# Mutations at the interface between an antibody Fv and a DUF1330 protein

The target is a bacterial DUF1330 domain-containing protein: MAAYCFFDVREVTDPVKLDQYKNGVLATVQQHGGRYLLLGGQCDRVEGTWQPVTPVLIQFPSLEQAYKWYNSEAYKPLKALRLAATSGDAVFMESVPSDFVRDG

The starting binder is an antibody Fv: VH: QVQLVQSGAEVKKPGASVKVSCKGSGYTSTNSDVHWVRQAPGQRLEWIGEIIFEDGDTYYNQKFKGRVTLTVDISASTAYMELSSLRSEDTAVYYCARQSYDEEEDEFSVVWGQGTLVTVSS VL: DVVMTQSPLSLPVTPGEPASISCRSSQSSSSPLDITLLNWYLQKPGQSPQLLIYGVSYRYSGVPDRFSGSGSGTDFTLKISRVEAEDVGVYYCMQGLVISATFGQGTKVEIK

The predicted pose of the binder on its target:
């Protein structure tokens, strides 16, 4: 089962720290087999009241691999930079199982 | 040990198309991106585009959009680049490069093909 | 849109001495969406390019520790602490965005 790490960056409070984060994060994602699927882009609210501001979605091969990345020594200082530089939320989600095919 | 082997050199006339193949061997995972890069004689490397091996999603350099098509054959572990409406300035060595993640080895890798010379002359 | 500018374009070296190559990106945005990857490649004479450094400073597997990368923002540097004869070739920096990539002009390193 793949994992999807969703981040919504609502506000940037320290652009310098965010710049350091932006220069380093992609390498750590690649080191753990991840791939960006969403990086901002048009976000249309079709119903309800939730409106993401700056949505980011990263796919990893598994939830285990997503947490290995998130807790890695490589990502740890970058996580600190992001948390100091922004406000927002993050949620990790799993895909359906890879054999999820239903005949009925 | 992973390898990429590209199809052989091609000579084409202006207006024709060329399709270059990039066959992988030794790969155990489909978690790969295949990039295509060209190098005209004496010039810098130029990125053409990328295809996500597992799902076939493509991203193209705007310069080539409309003339290039990238495809994959997962069962054959092969990526293809087709460039149409060839011009003399398309004469170059075309490289594929495959960036992969192997879950079992927990390994990130980048391998380049040997290059394919495409010559466009009248 | 991005232009990558390398300096110098030609770098004659004496084996055993250090070498330094710089790479500058024409523009970066302050947007949280401008996630970038800065890589260095070596193309030895008659060969395909090979990855040396990715993500500014990570050495790719098998690359000798005499190669190091550094930099931030728009200014990046590749250093070779002690050049060896096998290090000749053209060095390219590349800035990747998530869905695109741009190479510099290349720096030809050759023995004096």
């Amino acid at each position: 089962m793949a994992a999807y790490c969703f981040f919504d960056v609502r506000e940037v409070t320290d652009p310098v720290k965010l710049d350091q984060y932006k220069n380093g994060v992609l390498a750590t994602v690649q080191q753990h087999g991840g791939r960006y699927l969403l990086l901002g882009g048009q976000c249309d609210r079709v119903e309800g009241t939730w409106q993401p501001v700056t949505p980011v979605l990263i796919q990893f091969p598994s939830l285990e691999q997503a947490y290995k990345w998130y807790n890695s020594e490589a990502y740890k200082p970058l996580k600190a930079l992001r948390l100091a530089a922004t406000s927002g939320d993050a949620v990790f989600m799993e895909s359906v199982p890879s054999d999820f095919v239903r005949d009925g | 040990q992973v390898q990429l082997v590209q199809s052989g050199a091609e000579v084409k006339k202006p207006g024709a198309s060329v399709k270059v193949s990039c066959k992988g061997s030794g790969y155990t995972s489909t978690n790969s991106d295949v990039h295509w890069v060209r190098q005209a004689p004496g010039q810098r490397l130029e990125w053409i585009g990328e295809i996500i091996f597992e799902d076939g999603d493509t991203y193209y350099n705007q310069k080539f959009k409309g003339r290039v098509t990238l495809t994959v054959d997962i069962s054959a572990s092969t990526a293809y680049m087709e460039l149409s409406s060839l011009r003399s300035e398309d004469t170059a060595v075309y490289y594929c490069a495959r960036q992969s993640y192997d879950e079992e080895e927990d390994e990130f890798s980048v391998v380049w093909g040997q290059g394919t010379l495409v010559t466009v002359s009248s | 849109d991005v232009v990558m500018t390398q300096s110098p374009l030609s770098l004659p070296v004496t084996p055993g001495e250090p070498a330094s190559i710089s790479c500058r990106s024409s523009q970066s945005s302050s947007s949280p969406l401008d996630i970038t990857l800065l890589n260095w490649y070596l193309q030895k004479p008659g060969q395909s390019p090979q990855l040396l450094i990715y993500g500014v400073s990570y050495r790719y597997s098998g690359v000798p520790d005499r190669f190091s990368g550094s930099g931030s923002g728009t200014d990046f540097t590749l250093k070779i602490s002690r050049v060896e004869a096998e290090d000749v070739g053209v060095y390219y920096c590349m800035q990747g965005l998530v869905i695109s990539a741009t190479f510099g002009q290349g720096t030809k390193v050759e023995i004096k």

Numbering is sequential along each chain and follows no antibody scheme. All structures and binding outcomes here come from prediction rather than measurement.

The light chain lies against the target helix carrying Lys22, Leu26 and Ala27, and reaches strand residues Tyr36 and Leu39. The heavy chain meets target Gln30 to Gly33, Pro61, Gln65 and two basic residues, Arg35 and Lys68. Each round is compared with the incumbent, the best design so far.

## Round 1: heavy-chain I52Y

The predicted effect of heavy-chain I52Y is favorable for binding. In CDR-H2, both isoleucine and tyrosine rest against target Arg35, but an aromatic ring may better suit its flat, cationic guanidinium group. Elsewhere, heavy-chain Asp57 gains a salt bridge to that arginine and light-chain Ile35 reaches target Lys22, while other CDR-L1 contacts with target Val12, Lys22 and Gly40 lapse. This variant becomes the incumbent.

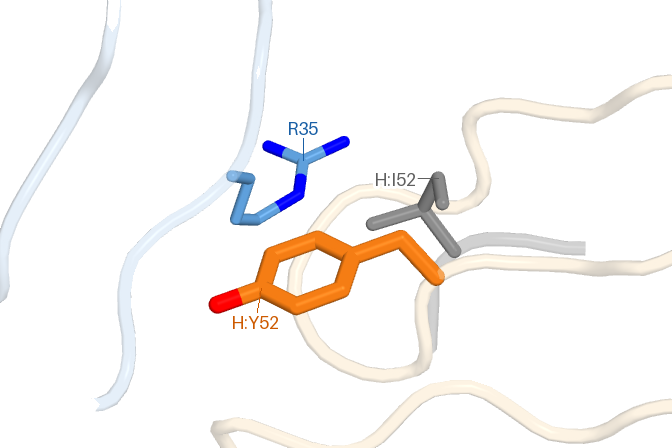
Heavy-chain I52Y beside target Arg35, with the old side chain gray, the new one orange and the target blue. Here and below, any dashes link polar atoms that lie close in one sampled model; the text follows the consensus of the predictions, so the two can differ.

## Round 2: light-chain L33Y

For light-chain L33Y, the computed verdict is neutral. Tyrosine keeps this CDR-L1 position against target Leu39 and Thr54 and adds a hydrogen bond to the threonine. That bond may only repay the cost of removing water from the polar groups. The incumbent stands.

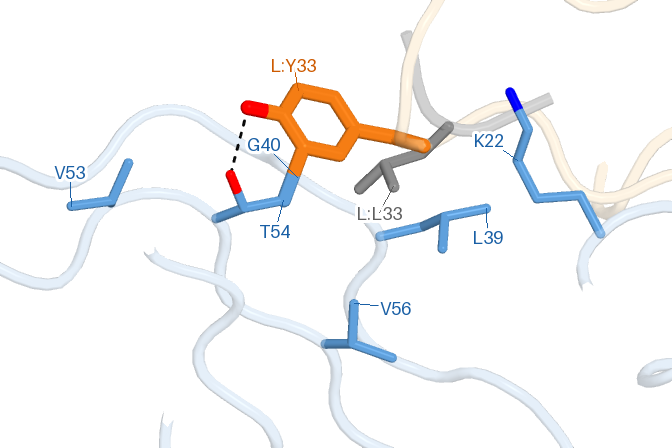
Light-chain L33Y near target Leu39, Gly40 and Thr54.

## Round 3: heavy-chain N31S and light-chain G55A

Given heavy-chain N31S and light-chain G55A, the model expects greatly diminished binding. In the incumbent, Asn31 of CDR-H1 hydrogen-bonds to the backbone of target Gly33, and Gly55 of CDR-L2 grazes target Ala27. The variant cannot be placed reliably, so its contacts are unknown. Serine may be too short for the bond, or alanine's methyl may crowd the interface. Neither mutation is kept.

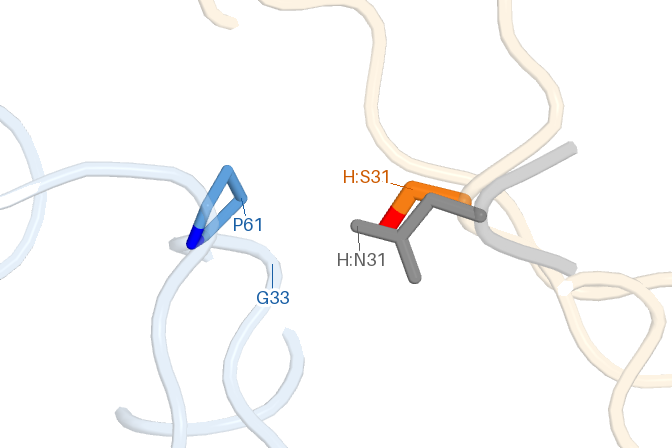
Heavy-chain N31S with target Gly33 and Pro61.

## Round 4: heavy-chain D57V and Y101F

With heavy-chain D57V and Y101F in place, the target is predicted to be engaged better than by the incumbent. In CDR-H2, Val57 gives up the salt bridge to target Arg35 and only brushes it. In CDR-H3, Phe101 loses tyrosine's hydrogen bond to target Gln65 but still packs against Gln31, His32, Gly33 and Gln65, and adds Pro61. Both polar bonds thus seem dispensable, although neither mutation can be credited alone. Both are carried forward.

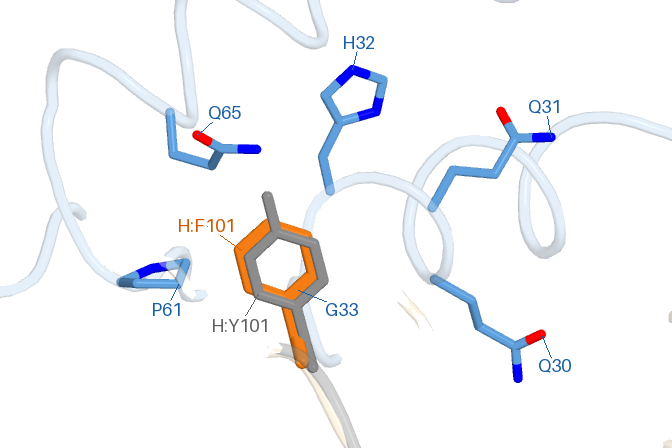
Heavy-chain Y101F among target Gln31, His32, Gly33, Pro61 and Gln65.

## Round 5: light-chain I35L

The modelled effect of light-chain I35L is neutral. Either isomer at this CDR-L1 position contacts target Lys22, Val25, Leu26, Tyr36 and Leu39, suggesting that this largely hydrophobic patch is indifferent to where the side chain branches. Isoleucine stays.

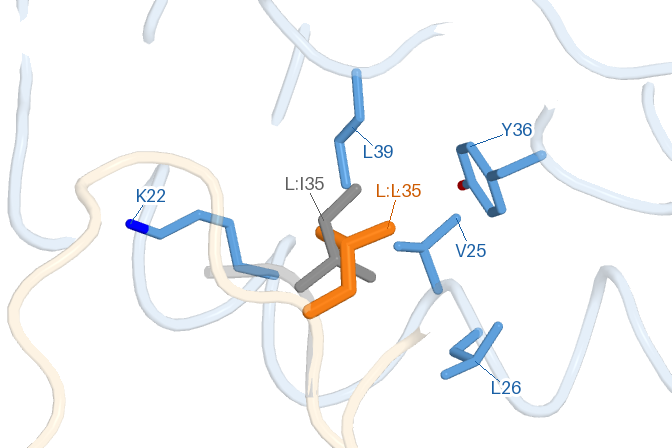
Light-chain I35L against target Lys22, Val25, Leu26, Tyr36 and Leu39.

## Round 6: heavy-chain Q99R and F101L

For heavy-chain Q99R with F101L, the predicted verdict is a loss. Within CDR-H3, Arg99 packs against target Gln30, which glutamine only skimmed, while Leu101 keeps target His32, Gly33 and Gln65 but loses Gln31 and Pro61. Heavy-chain Phe108 also leaves target Gln30, and heavy-chain Glu103 loses a hydrogen bond to target Ser62. Leucine may cover too little surface, or arginine may disturb the loop. The pair is dropped.

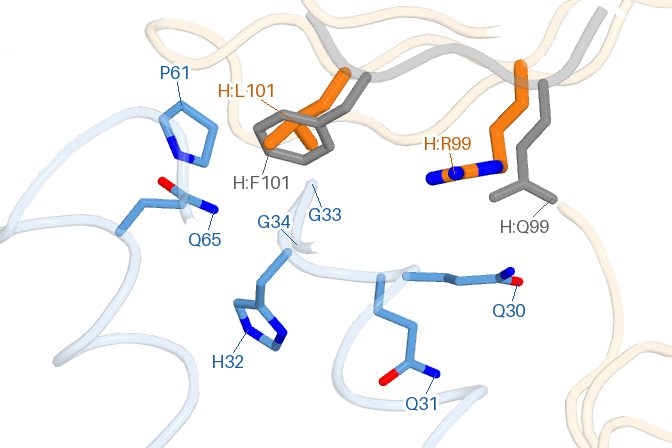
Heavy-chain Q99R and F101L near target Gln30, Gln31, His32, Pro61 and Gln65.

## Round 7: light-chain P32L and D34V

Given light-chain P32L and D34V, the model expects essentially unaltered binding. In CDR-L1, Leu32 reaches target Val9, Leu18 and Thr54, whereas proline merely grazed Lys22. Position 34 stays at the fringe of that lysine. Heavy-chain Phe108 gains target Gln31 and light-chain Ser29 regains a backbone hydrogen bond to target Lys22, but light-chain Ile35 loses target Leu26. These changes may cancel, and the incumbent remains.

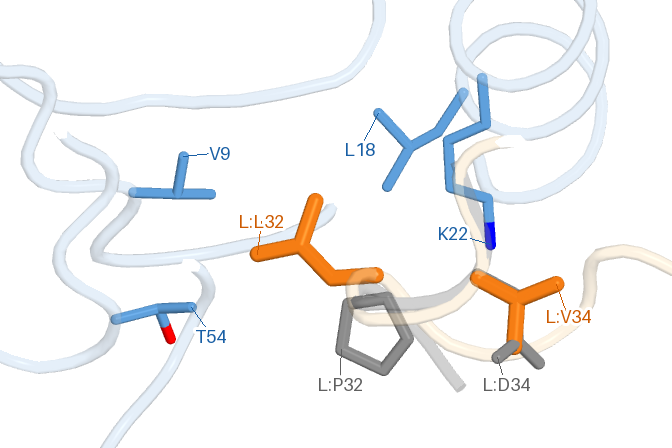
Light-chain P32L and D34V with target Val9, Leu18, Lys22 and Thr54.

## Round 8: light-chain D34N

With light-chain D34N in place, predicted engagement is about as good as the incumbent's. Aspartate and asparagine both make only glancing contact with target Lys22, so the negative charge probably contributes little. Aspartate is retained.

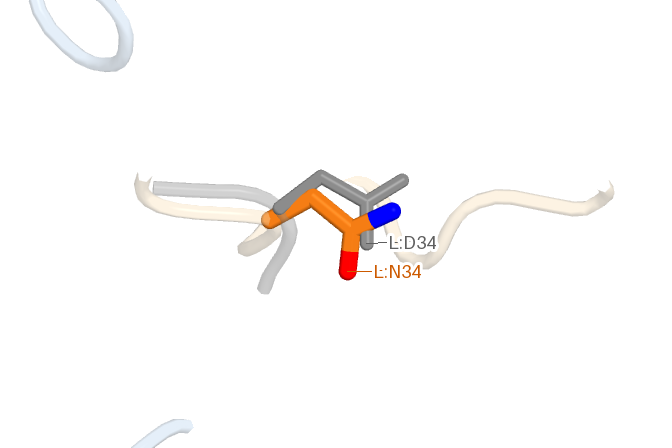
Light-chain D34N, with no target residue close enough to be drawn.

## Round 9: heavy-chain Y52L and light-chain L33F

The computed effect of heavy-chain Y52L with light-chain L33F is unfavorable. Heavy-chain Leu52 still meets target Arg35, and light-chain Phe33 keeps target Leu39 while exchanging Gly40 for Thr54. Hydrogen bonds from heavy-chain Asn31 and Glu103 to target Gly33 and Ser62, respectively, disappear. Because light-chain position 33 tolerated tyrosine, the loss of the heavy-chain ring is the likelier cause, though it is not isolated. Neither mutation is adopted.

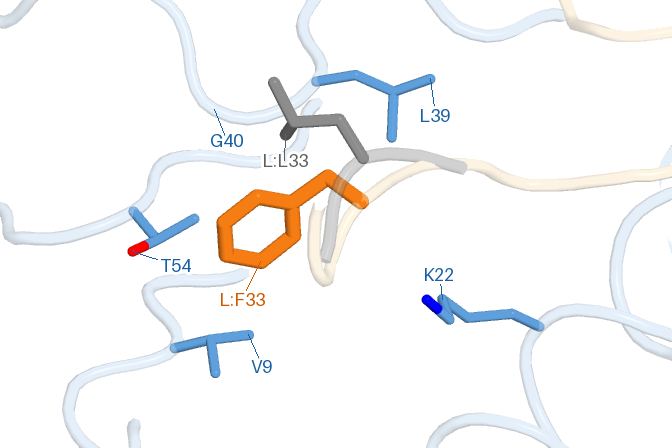
Light-chain L33F near target Leu39, Gly40 and Thr54.

## Round 10: heavy-chain D33Y and light-chain L97T

For heavy-chain D33Y with light-chain L97T, the modelled verdict is a gain. Neither original residue contacts the target consistently. Tyr33 of CDR-H1 now lies against target Arg35, while Thr97 of CDR-L3 just reaches target Leu26. Another ring beside the arginine is a plausible explanation, but the smaller, more polar threonine may also contribute. Both enter the incumbent.

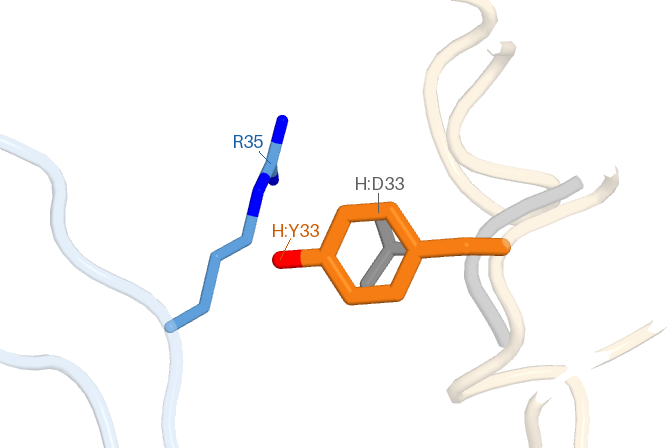
Heavy-chain D33Y beside target Arg35.

## Round 11: light-chain V56L

Given light-chain V56L, binding is expected to stay about the same. This CDR-L2 position hardly contacts target Asn23 with either side chain, so the extra carbon apparently finds nothing useful to cover. Valine stays.

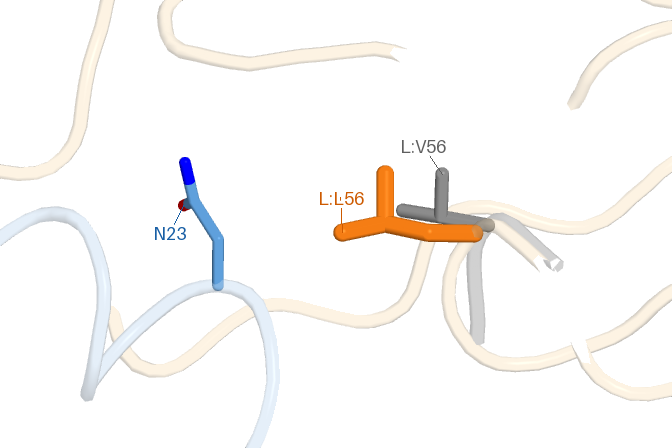
Light-chain V56L near target Asn23.

## Round 12: heavy-chain Y52F

With heavy-chain Y52F in place, the target is engaged about as well as by the incumbent, according to the prediction. Phenylalanine preserves the packing against target Arg35, which suggests that the ring matters more than the hydroxyl. The incumbent keeps tyrosine.

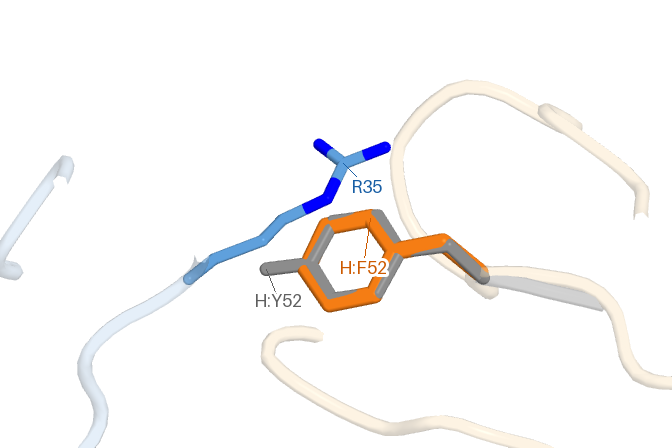
Heavy-chain Y52F beside target Arg35.

## Round 13: heavy-chain Y52D and D106N

The predicted effect of heavy-chain Y52D with D106N is unfavorable. Asp52 remains against target Arg35 and adds a salt bridge to it. In CDR-H3, Asn106 keeps the hydrogen bond to target Gln65 but, being uncharged, forfeits the salt bridge to Lys68. Light-chain Tyr58 also loses target Ala74. The new ion pair apparently cannot offset the missing ring, the broken bridge, or both. The incumbent is unchanged.

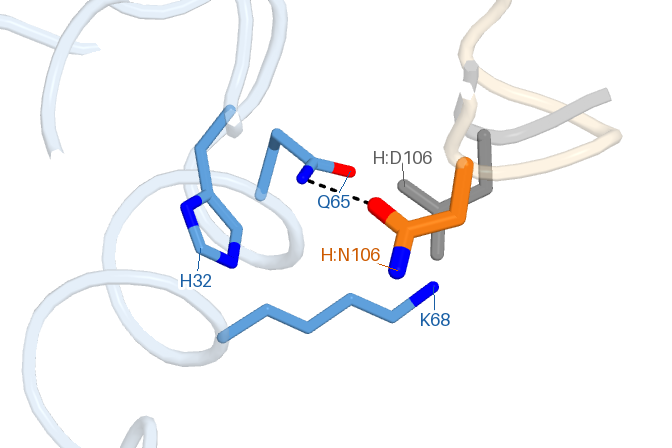
Heavy-chain D106N with target His32, Gln65 and Lys68.

## Round 14: heavy-chain F101S and light-chain P32D

For heavy-chain F101S with light-chain P32D, the computed verdict is a loss. Serine reduces the ring's broad packing to faint contact with target Gly33 and Pro61. Aspartate gives up proline's current contact with target Gly40 and only skims Lys22 and Leu39, while light-chain Val98 loses target Leu39. Removal of the ring is the likelier cause, although the aspartate may share responsibility. Both are discarded.

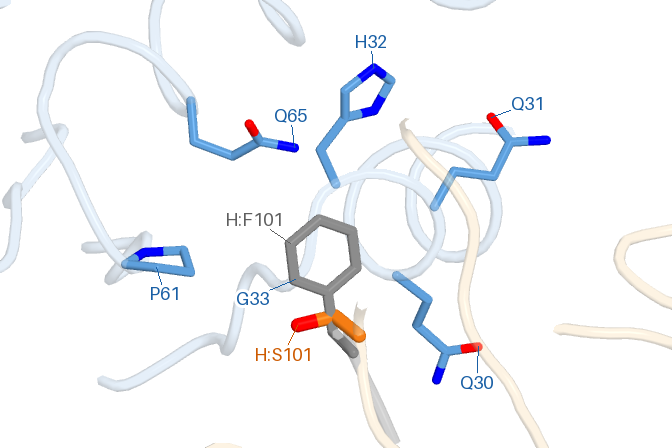
Heavy-chain F101S among target Gln31, His32, Gly33, Pro61 and Gln65.

## Round 15: light-chain P32L

Given light-chain P32L alone, the model expects little change in binding. Leucine trades proline's packing against target Gly40 for a marginal contact with Lys22. The contacts it made in round 7 do not recur, suggesting that this position has no fixed seat on the target. Proline stays.

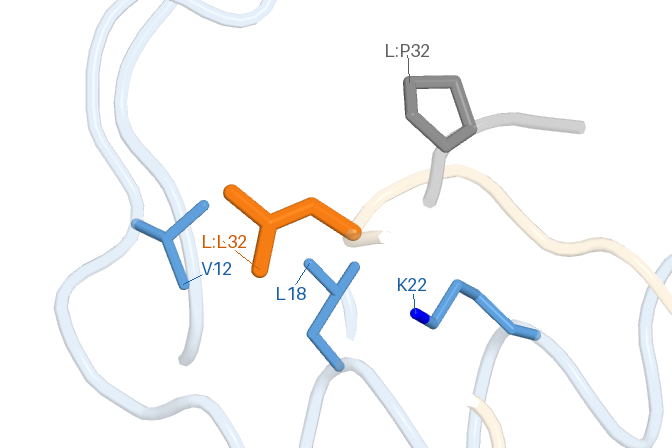
Light-chain P32L near target Val12, Leu18 and Lys22, with the old binder laid onto the new pose.

## The best design and what the predictions favor

The best design is that of round 10, predicted to bind far better than the start. It carries heavy-chain D33Y, I52Y, D57V and Y101F, and light-chain L97T.

Its sequence is: VH: QVQLVQSGAEVKKPGASVKVSCKGSGYTSTNSYVHWVRQAPGQRLEWIGEIYFEDGVTYYNQKFKGRVTLTVDISASTAYMELSSLRSEDTAVYYCARQSFDEEEDEFSVVWGQGTLVTVSS VL: DVVMTQSPLSLPVTPGEPASISCRSSQSSSSPLDITLLNWYLQKPGQSPQLLIYGVSYRYSGVPDRFSGSGSGTDFTLKISRVEAEDVGVYYCMQGTVISATFGQGTKVEIK

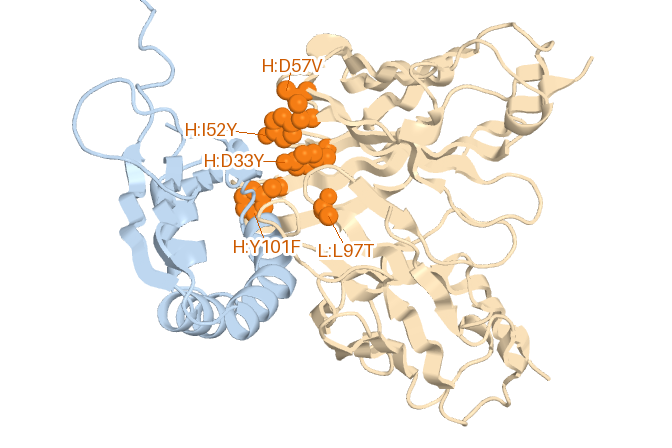
The final complex, with the target pale blue, the binder pale orange and side chains that differ from the start as orange spheres.

On the heavy chain, the predictions favor aromatic residues at positions 33 and 52 around target Arg35, with Asp55 supplying the opposite charge. They also favor phenylalanine at position 101 to cover target Gln31 to Gly33, Pro61 and Gln65. Heavy-chain Asn31 and Asp106 provide polar links to target Gly33 and Lys68. Apart from the ring at position 52, the evidence for varied positions here comes from paired mutations.

On the light chain, isoleucine or leucine at position 35 suits the hydrophobic patch around target Leu26, Tyr36 and Leu39, which light-chain Leu33, Leu37 and Val98 also cover. Extra bulk at light-chain positions 32, 33 and 56 brings no predicted benefit.

The changes to avoid, each seen only within an unfavorable pair, are removing the rings at heavy-chain 52 or 101, shortening heavy-chain Asn31, neutralizing heavy-chain Asp106, placing arginine at heavy-chain 99 and enlarging light-chain Gly55. Overall, the predictions favor broad aromatic packing over simply adding polar bonds.